# Mutating a nanobody against a Lachnospiraceae isoleucine patch protein

The target is a carbonic anhydrase or acetyltransferase of the isoleucine patch superfamily, from Lachnospiraceae.

Target sequence: MREPVIDKKAYIAKSADVCGDVTIGPMCSVWNHATIRGDRDSITIGEGSNIQDNAVVHEEKGLPVTIGKYVTVGHSAIVHGSFVDDYTLIGMHATIMNGCHIGKNCIIGAGALVTENTVIPDDSLVLGMPAKVVKKVSDEQKAHFKENAMRYVQEAMELLED

Starting nanobody, numbered sequentially along the chain: EVQLVESGGGLVQPGGSLRLSCAASGSITNILHMAWYRQAPGKGRELVAGIWSTGHTVYADSVKGRFTISRDNAKNTLYLQMNSLRPEDTAVYYCAFAIRDRPLPKLYRYWGQGTLVTVSS

Structure prediction before any mutation:
């Protein structure tokens, strides 16, 4: 099992479990009891992304996880074997199943189940179980959730200074 | 300095077919995902189809059953077979490669310059 490559400007909570072929970019934060396990393929997490408490990021052989920049993976969310583009928010308790491609600036609602091999277009608000695109994300919502991601960056940088 | 070059675009009547190709100008290693995107006039760029390095594919709902993404493993060449074309498929089509970059991860590192597909009578 390869060892993770974690940028020195990434905050990893002591209780988080990051193992295997995992690359974590600068200004990322991985919070309490999150599990990021790259033992079957690989996991790549881009600049400024946050993986919140109890979230799970895991992959399958042939289906690496790729998470873009300034992505939020909410509390207890699951991102499995999928591609998540920049600035997207994965709501708490949401599940992204294998082979999904989630576009930029999406909001995946709390508790949503995005079933296997689903494409979610950019700027989509997605709700439900099974998840459906219900409307476009507004510019105001995009700005709000980008600000939320930046708050996690600021908190991570402060924790790294200590 | 690797570049992606798309080819195969053109003018076609509704119901027709085109095959797009995307070739790299040099060697690219550690490819995780390859995709075709398109951008119609006045619209944002949207994913058309993606393929992972092991052959798993994903398609936008609007093209399922009509388009097929594939790759030539030996040549790092990406293809898009477009059948039953409709006027709403008119767009500039771009290919993009996501690679594993261990020191500094990036989502899509390489983009082509695009090839125009026009579907009209």
């Amino acid at each position: 099992m390869r060892e993770p490559v974690i940028d020195k400007k990434a905050y990893i909570a002591k209780s988080a479990d990051v193992c295997g072929d995992v690359t974590i970019g600068p200004m990322c934060s991985v919070w309490n009891h999150a599990t990021i396990r790259g033992d079957r393929d690989s996991i790549t997490i881009g600049e400024g992304s946050n993986i919140q408490d109890n979230a799970v990021v895991h992959e399958e052989k042939g289906l690496p996880v790729t998470i873009g920049k300034y992505v939020t993976v909410g509390h207890s969310a699951i991102v499995h074997g999928s591609f998540v583009d920049d600035y997207t928010l994965i709501g708490m308790h949401a599940t992204i199943m294998n082979g999904c491609h989630i576009g930029k600036n999406c909001i995946i609602g709390a508790g949503a189940l995005v079933t296997e091999n689903t494409v979610i277009p950019d700027d989509s608000l997605v709700l439900g179980m099974p998840a459906k695109v219900v409307k476009k994300v507004s510019d105001e919502q995009k700005a709000h959730f980008k600000e939320n991601a930046m708050r996690y960056v600021q908190e991570a940088m402060e924790l790294l200074e200590d | 300095e690797v570049q992606l070059v798309e080819s195969g675009g053109g003018l076609v009547q509704p119901g027709g077919s085109l095959r797009l190709s995307c070739a790299a100008s040099g060697s690219i290693t550690n490819i995780l995902h390859m995709a075709w995107y398109r951008q119609a006039p006045g619209k944002g760029r949207e994913l058309v189809a993606g393929i992972w390095s092991t052959g798993h594919t994903v398609y936008a709902d609007s093209v399922k059953g009509r388009f097929t993404i594939s790759r030539d493993n030996a040549k790092n060449t990406l293809y898009l077979q477009m059948n039953s074309l409709r006027p709403e498929d008119t767009a500039v089509y771009y290919c993009a490669f996501a690679i594993r970059d261990r020191p500094l991860p990036k989502l899509y590192r390489y983009w082509g310059q695009g090839t125009l597909v026009t579907v009209s009578s």

All structures and effects on binding described here are computed, not measured.

## Step 1: Trp52Leu

Can leucine stand in for the nanobody's CDR2 tryptophan?

Prediction: The modelled interface deteriorates sharply, and the starting sequence remains the working design. Trp52 rests against the target's Leu63, Pro64 and Gly99, whereas the mutant cannot be placed reliably. Leucine is also hydrophobic, but probably too small to cover this loop surface.

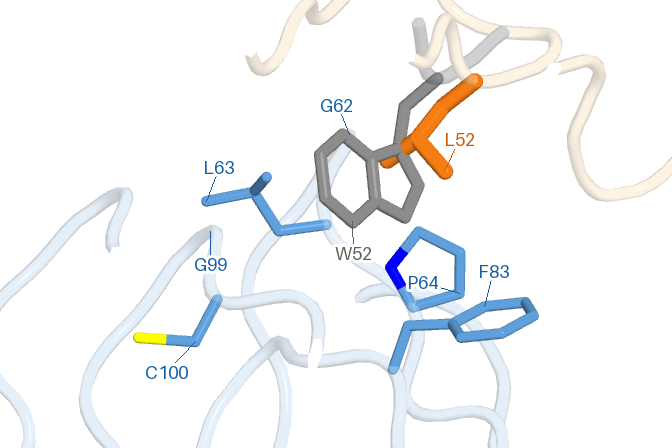
Trp52Leu near target Leu63, Pro64 and Gly99, with the old side chain gray, the new one orange and target residues blue. Dashes in these pictures mark polar contacts in a single prediction; the discussion ignores those that don't recur across predictions.

## Step 2: Arg100Tyr and Tyr108Asn

What happens when CDR3 gains one tyrosine and gives up another?

Prediction: The pair is expected to hurt badly and is dropped. Arg100 forms a salt bridge with target Asp21 and a hydrogen bond with Thr23, while Tyr108 meets target Phe83 and His101. The mutant has no dependable binding geometry. Losing either the charge or the aromatic ring could be responsible.

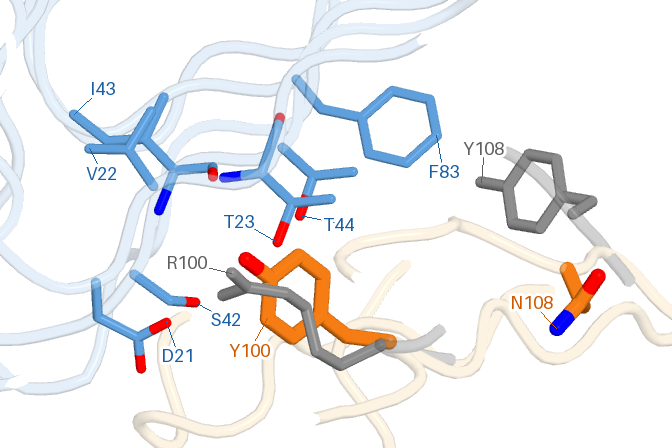
Arg100Tyr and Tyr108Asn overlaid on the earlier pose, with target Asp21, Thr23 and Phe83.

## Step 3: Lys106Arg

Does exchanging one positive side chain for another in CDR3 matter?

Prediction: The modelled interaction gets stronger, and Arg106 joins the working design. Neither residue touches the target steadily here, so the effect may be indirect. Nearby, the nanobody's Arg102 gains a hydrogen bond to target Thr23, and its Pro105 reaches target Ile45.

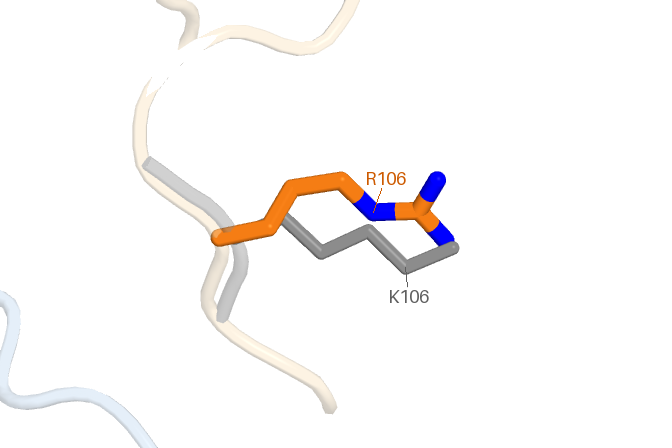
Lys106Arg, with no target residue near enough to draw.

## Step 4: His56Trp, Arg100Gln and Pro105Tyr

How do larger rings in CDR2 and CDR3 fare alongside a neutral residue at 100?

Prediction: The modelled interaction gets much weaker, so none is kept. His56 contacts target Leu63 and Asn117, Arg100 pairs with target Asp21, and Pro105 nestles by target Thr23 and Thr44. The mutant's placement is uncertain, leaving crowding and the lost charge as possible causes.

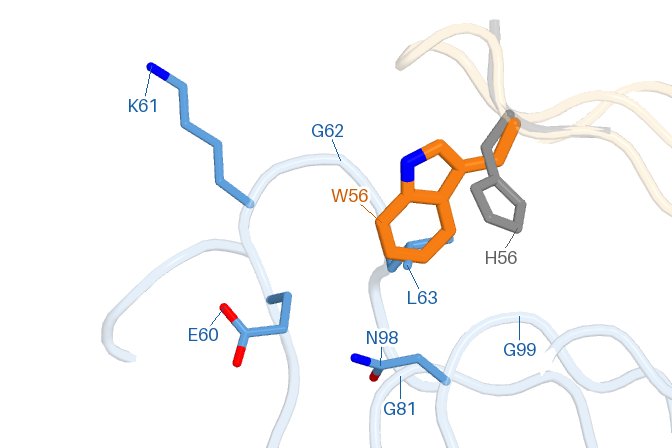
His56Trp overlaid on the earlier pose, near target Gly62, Leu63 and Gly99.

## Step 5: Pro105Leu

What does replacing this CDR3 proline with leucine do?

Prediction: The modelled interface improves greatly, and Leu105 is carried forward. Proline lies against target Thr23, Gly25, Thr44 and Ile45, while leucine only grazes Lys69, so its own contacts do not explain the gain. A freer backbone may let the loop resettle: the nanobody's Arg100 gains hydrogen bonds to target Thr23 and Thr44.

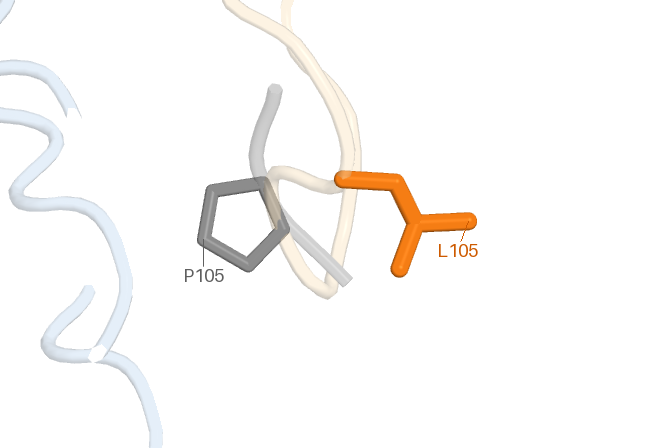
Pro105Leu, with the old nanobody overlaid on the new pose and no target residue in range.

## Step 6: His33Phe and Thr54Ser

What comes of a nonpolar ring in CDR1 and a smaller side chain in CDR2?

Prediction: Together they are expected to help, and both stay. Phe33 keeps histidine's contacts with target Phe83 and His101, and Ser54 keeps threonine's hydrogen bond to the backbone of target Gly62. The nanobody's Tyr37 also gains packing against His101. Phenylalanine may suit this aromatic patch, but neither mutation is tested alone.

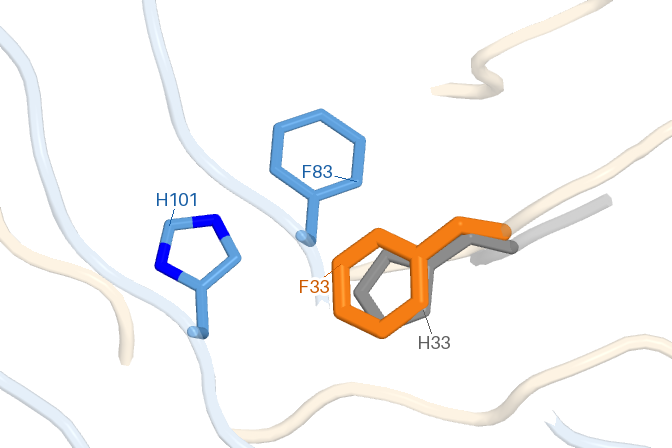
His33Phe beside target Phe83 and His101.

## Step 7: Ser54Gly, Thr57Ala and Leu105Pro

What if two CDR2 residues shrink while proline returns to CDR3?

Prediction: The modelled interface improves, and the working design takes all three. Gly54 bonds to target Gly62 backbone to backbone, needing no hydroxyl, and Ala57 gives up only a faint contact with target Asn117. Pro105 retains the contacts leucine has by now with target Val5, Asp7 and Thr23, and adds Ile6.

The nanobody's Trp52 also gains a hydrogen bond to the backbone of target Pro64. Glycine may let CDR2 sit closer, though the credit cannot be divided.

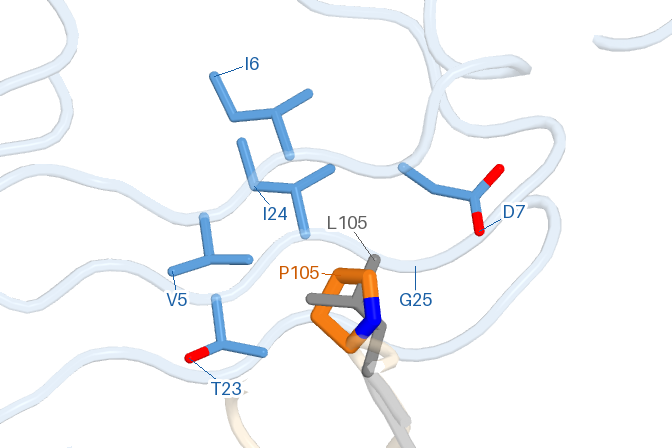
Leu105Pro near target Val5, Ile6, Asp7 and Thr23.

## Step 8: Pro103Arg

Does another arginine in CDR3 make a difference?

Prediction: The modelled interaction is essentially unchanged, so Pro103 stays. Proline just brushes target Val5, and arginine finds no lasting partner for its charge.

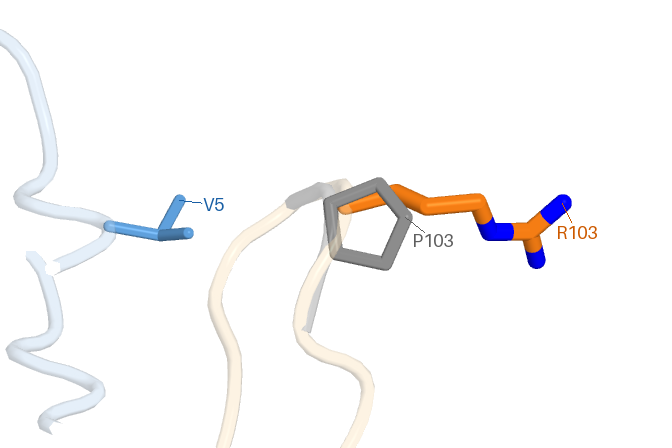
Pro103Arg beside target Val5.

## Step 9: Ala98Gly

What follows from removing a methyl group near the base of CDR3?

Prediction: The modelled interface deteriorates severely, and alanine is retained. Ala98 only skims target Phe83, and glycine makes no stable contact. Elsewhere, despite some new CDR3 contacts, the nanobody's Tyr37 lets go of target His101 and its Leu32 leaves target Thr44. Alanine may support a loop shape that flexible glycine does not.

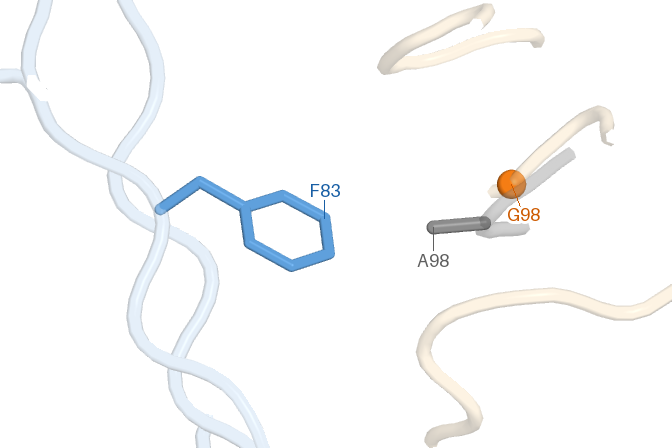
Ala98Gly beside target Phe83.

## Step 10: Phe33Pro and Arg102Lys

How does the design respond to proline in CDR1 and lysine in CDR3?

Prediction: A far weaker modelled interaction rules out the pair. Phe33 leans on target Phe83 and His101, while Arg102 pairs with target Asp21 and bonds to the backbone of Glu3. No convincing arrangement emerges for the mutant. Proline removes the aromatic face, and lysine keeps the charge with fewer hydrogen-bonding options, so either could contribute.

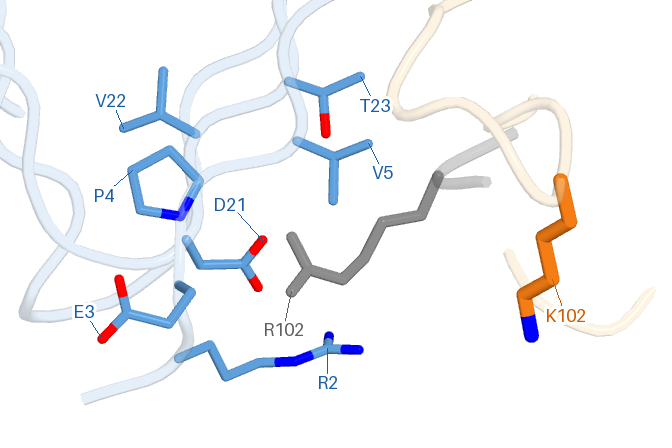
Arg102Lys overlaid on the earlier pose, near target Arg2, Glu3, Val5 and Asp21.

## Step 11: Trp52Pro, Gly54Ala and Arg106Pro

What do prolines in CDR2 and CDR3 do, together with alanine at 54?

Prediction: They are expected to hurt greatly, and the working design stands. Trp52 by now spans target Leu63, Pro64, Ser82, Gly99 and Cys100, Gly54 bonds to target Gly62, and Arg106 has a salt bridge to target Asp7. The mutant cannot be positioned with confidence. Step 1 makes the missing tryptophan a likely cause, though perhaps not the only one.

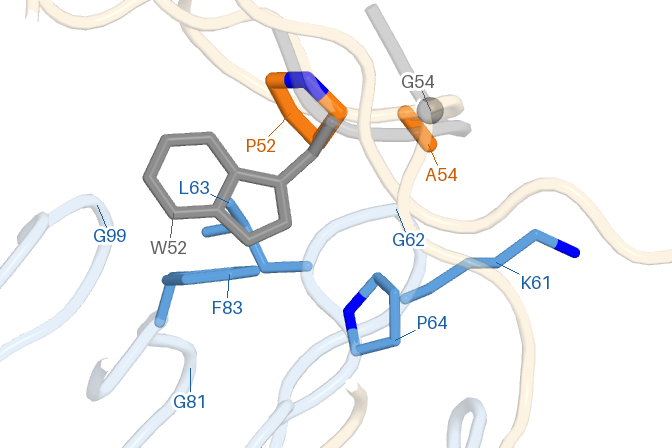
Trp52Pro and Gly54Ala overlaid on the earlier pose, near target Gly62, Leu63 and Pro64.

## Step 12: Leu104Met

How does methionine compare with leucine in the middle of CDR3?

Prediction: The modelled interface holds about level, and Leu104 remains. Leucine hardly reaches target Asp7 and methionine has no persistent contact, so this side chain seems to contribute little.

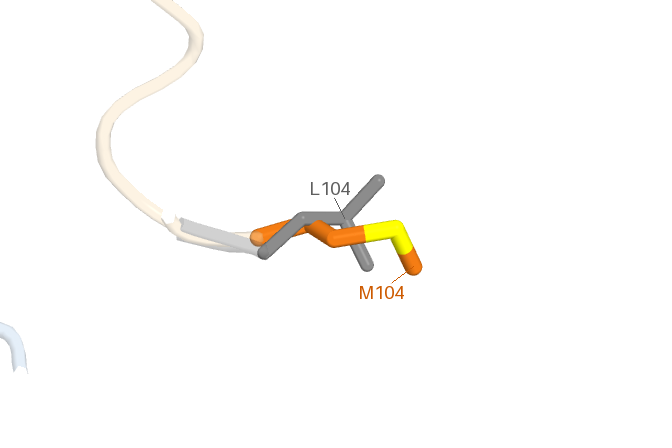
Leu104Met, with no target residue close enough to show.

## Step 13: Gly54Leu and Arg106Glu

What is the effect of added bulk in CDR2 and a reversed charge in CDR3?

Prediction: The modelled interaction gets weaker, and both are discarded. Leu54 touches target Lys61 and Gly62 but lacks glycine's backbone hydrogen bond. Glu106 loses arginine's contacts with target Asp7 and Pro26, plausibly because the aspartate repels it. The two effects cannot be separated.

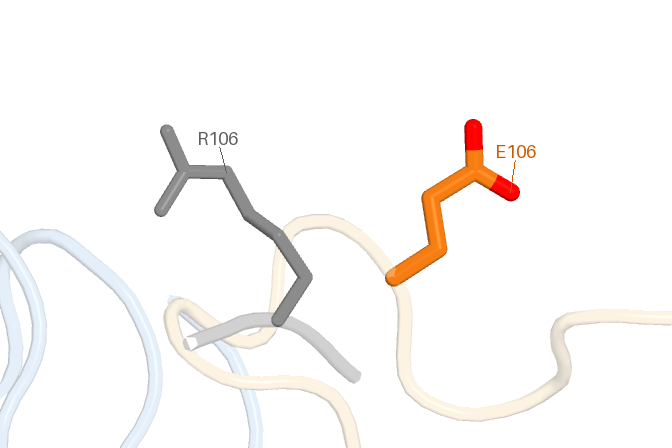
Arg106Glu, with the old nanobody overlaid on the new pose and no target residue in range.

## Step 14: Tyr59Arg and Arg102Asp

What if CDR2 gains an arginine while one in CDR3 turns acidic?

Prediction: The modelled interface deteriorates, so neither is adopted. Position 59 only grazes target Val119 with either side chain. Asp102 loses all of arginine's contacts, including the salt bridge to target Asp21, making it the likelier cause.

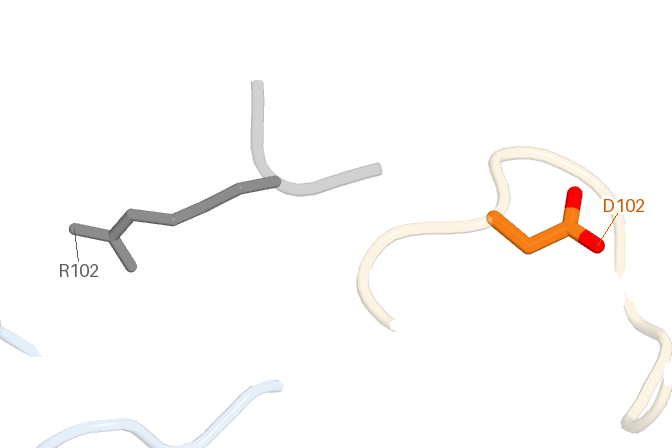
Arg102Asp, with the old nanobody overlaid on the new pose and no target residue near enough to draw.

## Step 15: His56Tyr

Can tyrosine take this histidine's place in CDR2?

Prediction: Little change is expected, and His56 stays. Both rings rest on target Leu63. Tyrosine lacks the hydrogen bond to target Asn117, which suggests that bond is dispensable.

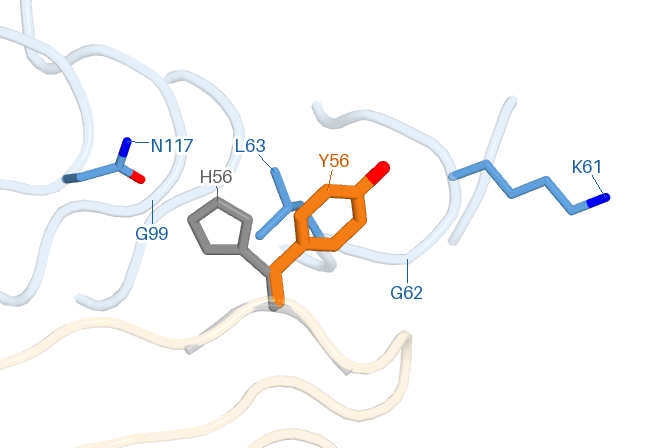
His56Tyr near target Leu63 and Asn117.

## Step 16: Ser53Ile

What does a branched, hydrophobic residue do at this CDR2 position?

Prediction: The modelled interaction stays about the same, so Ser53 is kept. Isoleucine sits against target Pro64, which serine scarcely reaches, but the added contact brings no clear benefit.

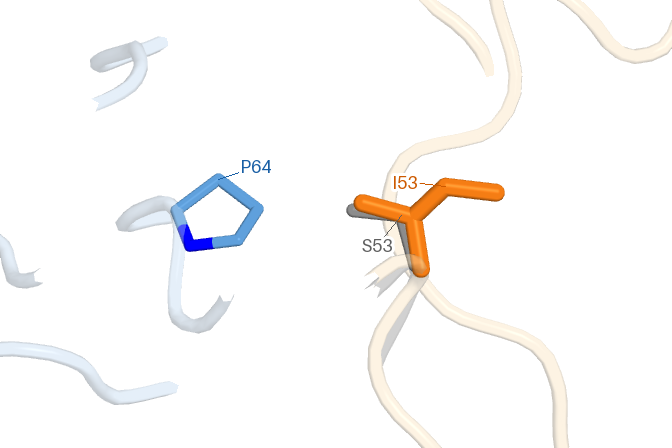
Ser53Ile beside target Pro64.

## The final design: His33Phe, Thr54Gly, Thr57Ala and Lys106Arg

The best design is the one from step 7. Its interface is confidently predicted and, in the model, far better than the starting one.

Final sequence: EVQLVESGGGLVQPGGSLRLSCAASGSITNILFMAWYRQAPGKGRELVAGIWSGGHAVYADSVKGRFTISRDNAKNTLYLQMNSLRPEDTAVYYCAFAIRDRPLPRLYRYWGQGTLVTVSS

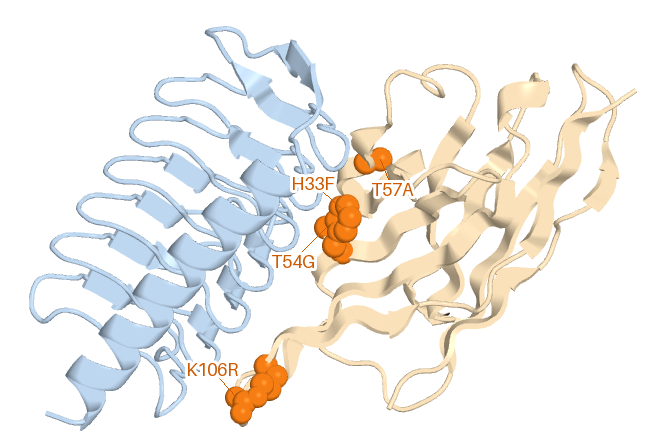
The final complex, with the target pale blue, the nanobody pale orange and side chains that differ from the start as orange spheres.

## What this target wants from a binder

The predictions favor a broad aromatic side chain at nanobody position 52, where tryptophan covers the target's Leu63, Pro64 and Gly99. Phe33 and framework Tyr37 supply rings for the patch formed by target Phe83 and His101. Histidine and tyrosine serve about equally at 56. Small residues appear to suit 54, although that position only changes alongside others.

In CDR3, the predictions favor positive charge facing the target's aspartates: Arg100 and Arg102 at Asp21, and Arg106 at Asp7. Position 105 is less settled, since leucine is a large modelled gain alone, yet proline returns within a further improvement.

The clearest mutations to avoid are Trp52Leu and Ala98Gly, the latter showing that a residue with almost no contact can still matter. Every combination that replaces Arg100, Arg102 or Arg106 is also expected to hurt, while the mutations tried at 53, 103 and 104 make little predicted difference.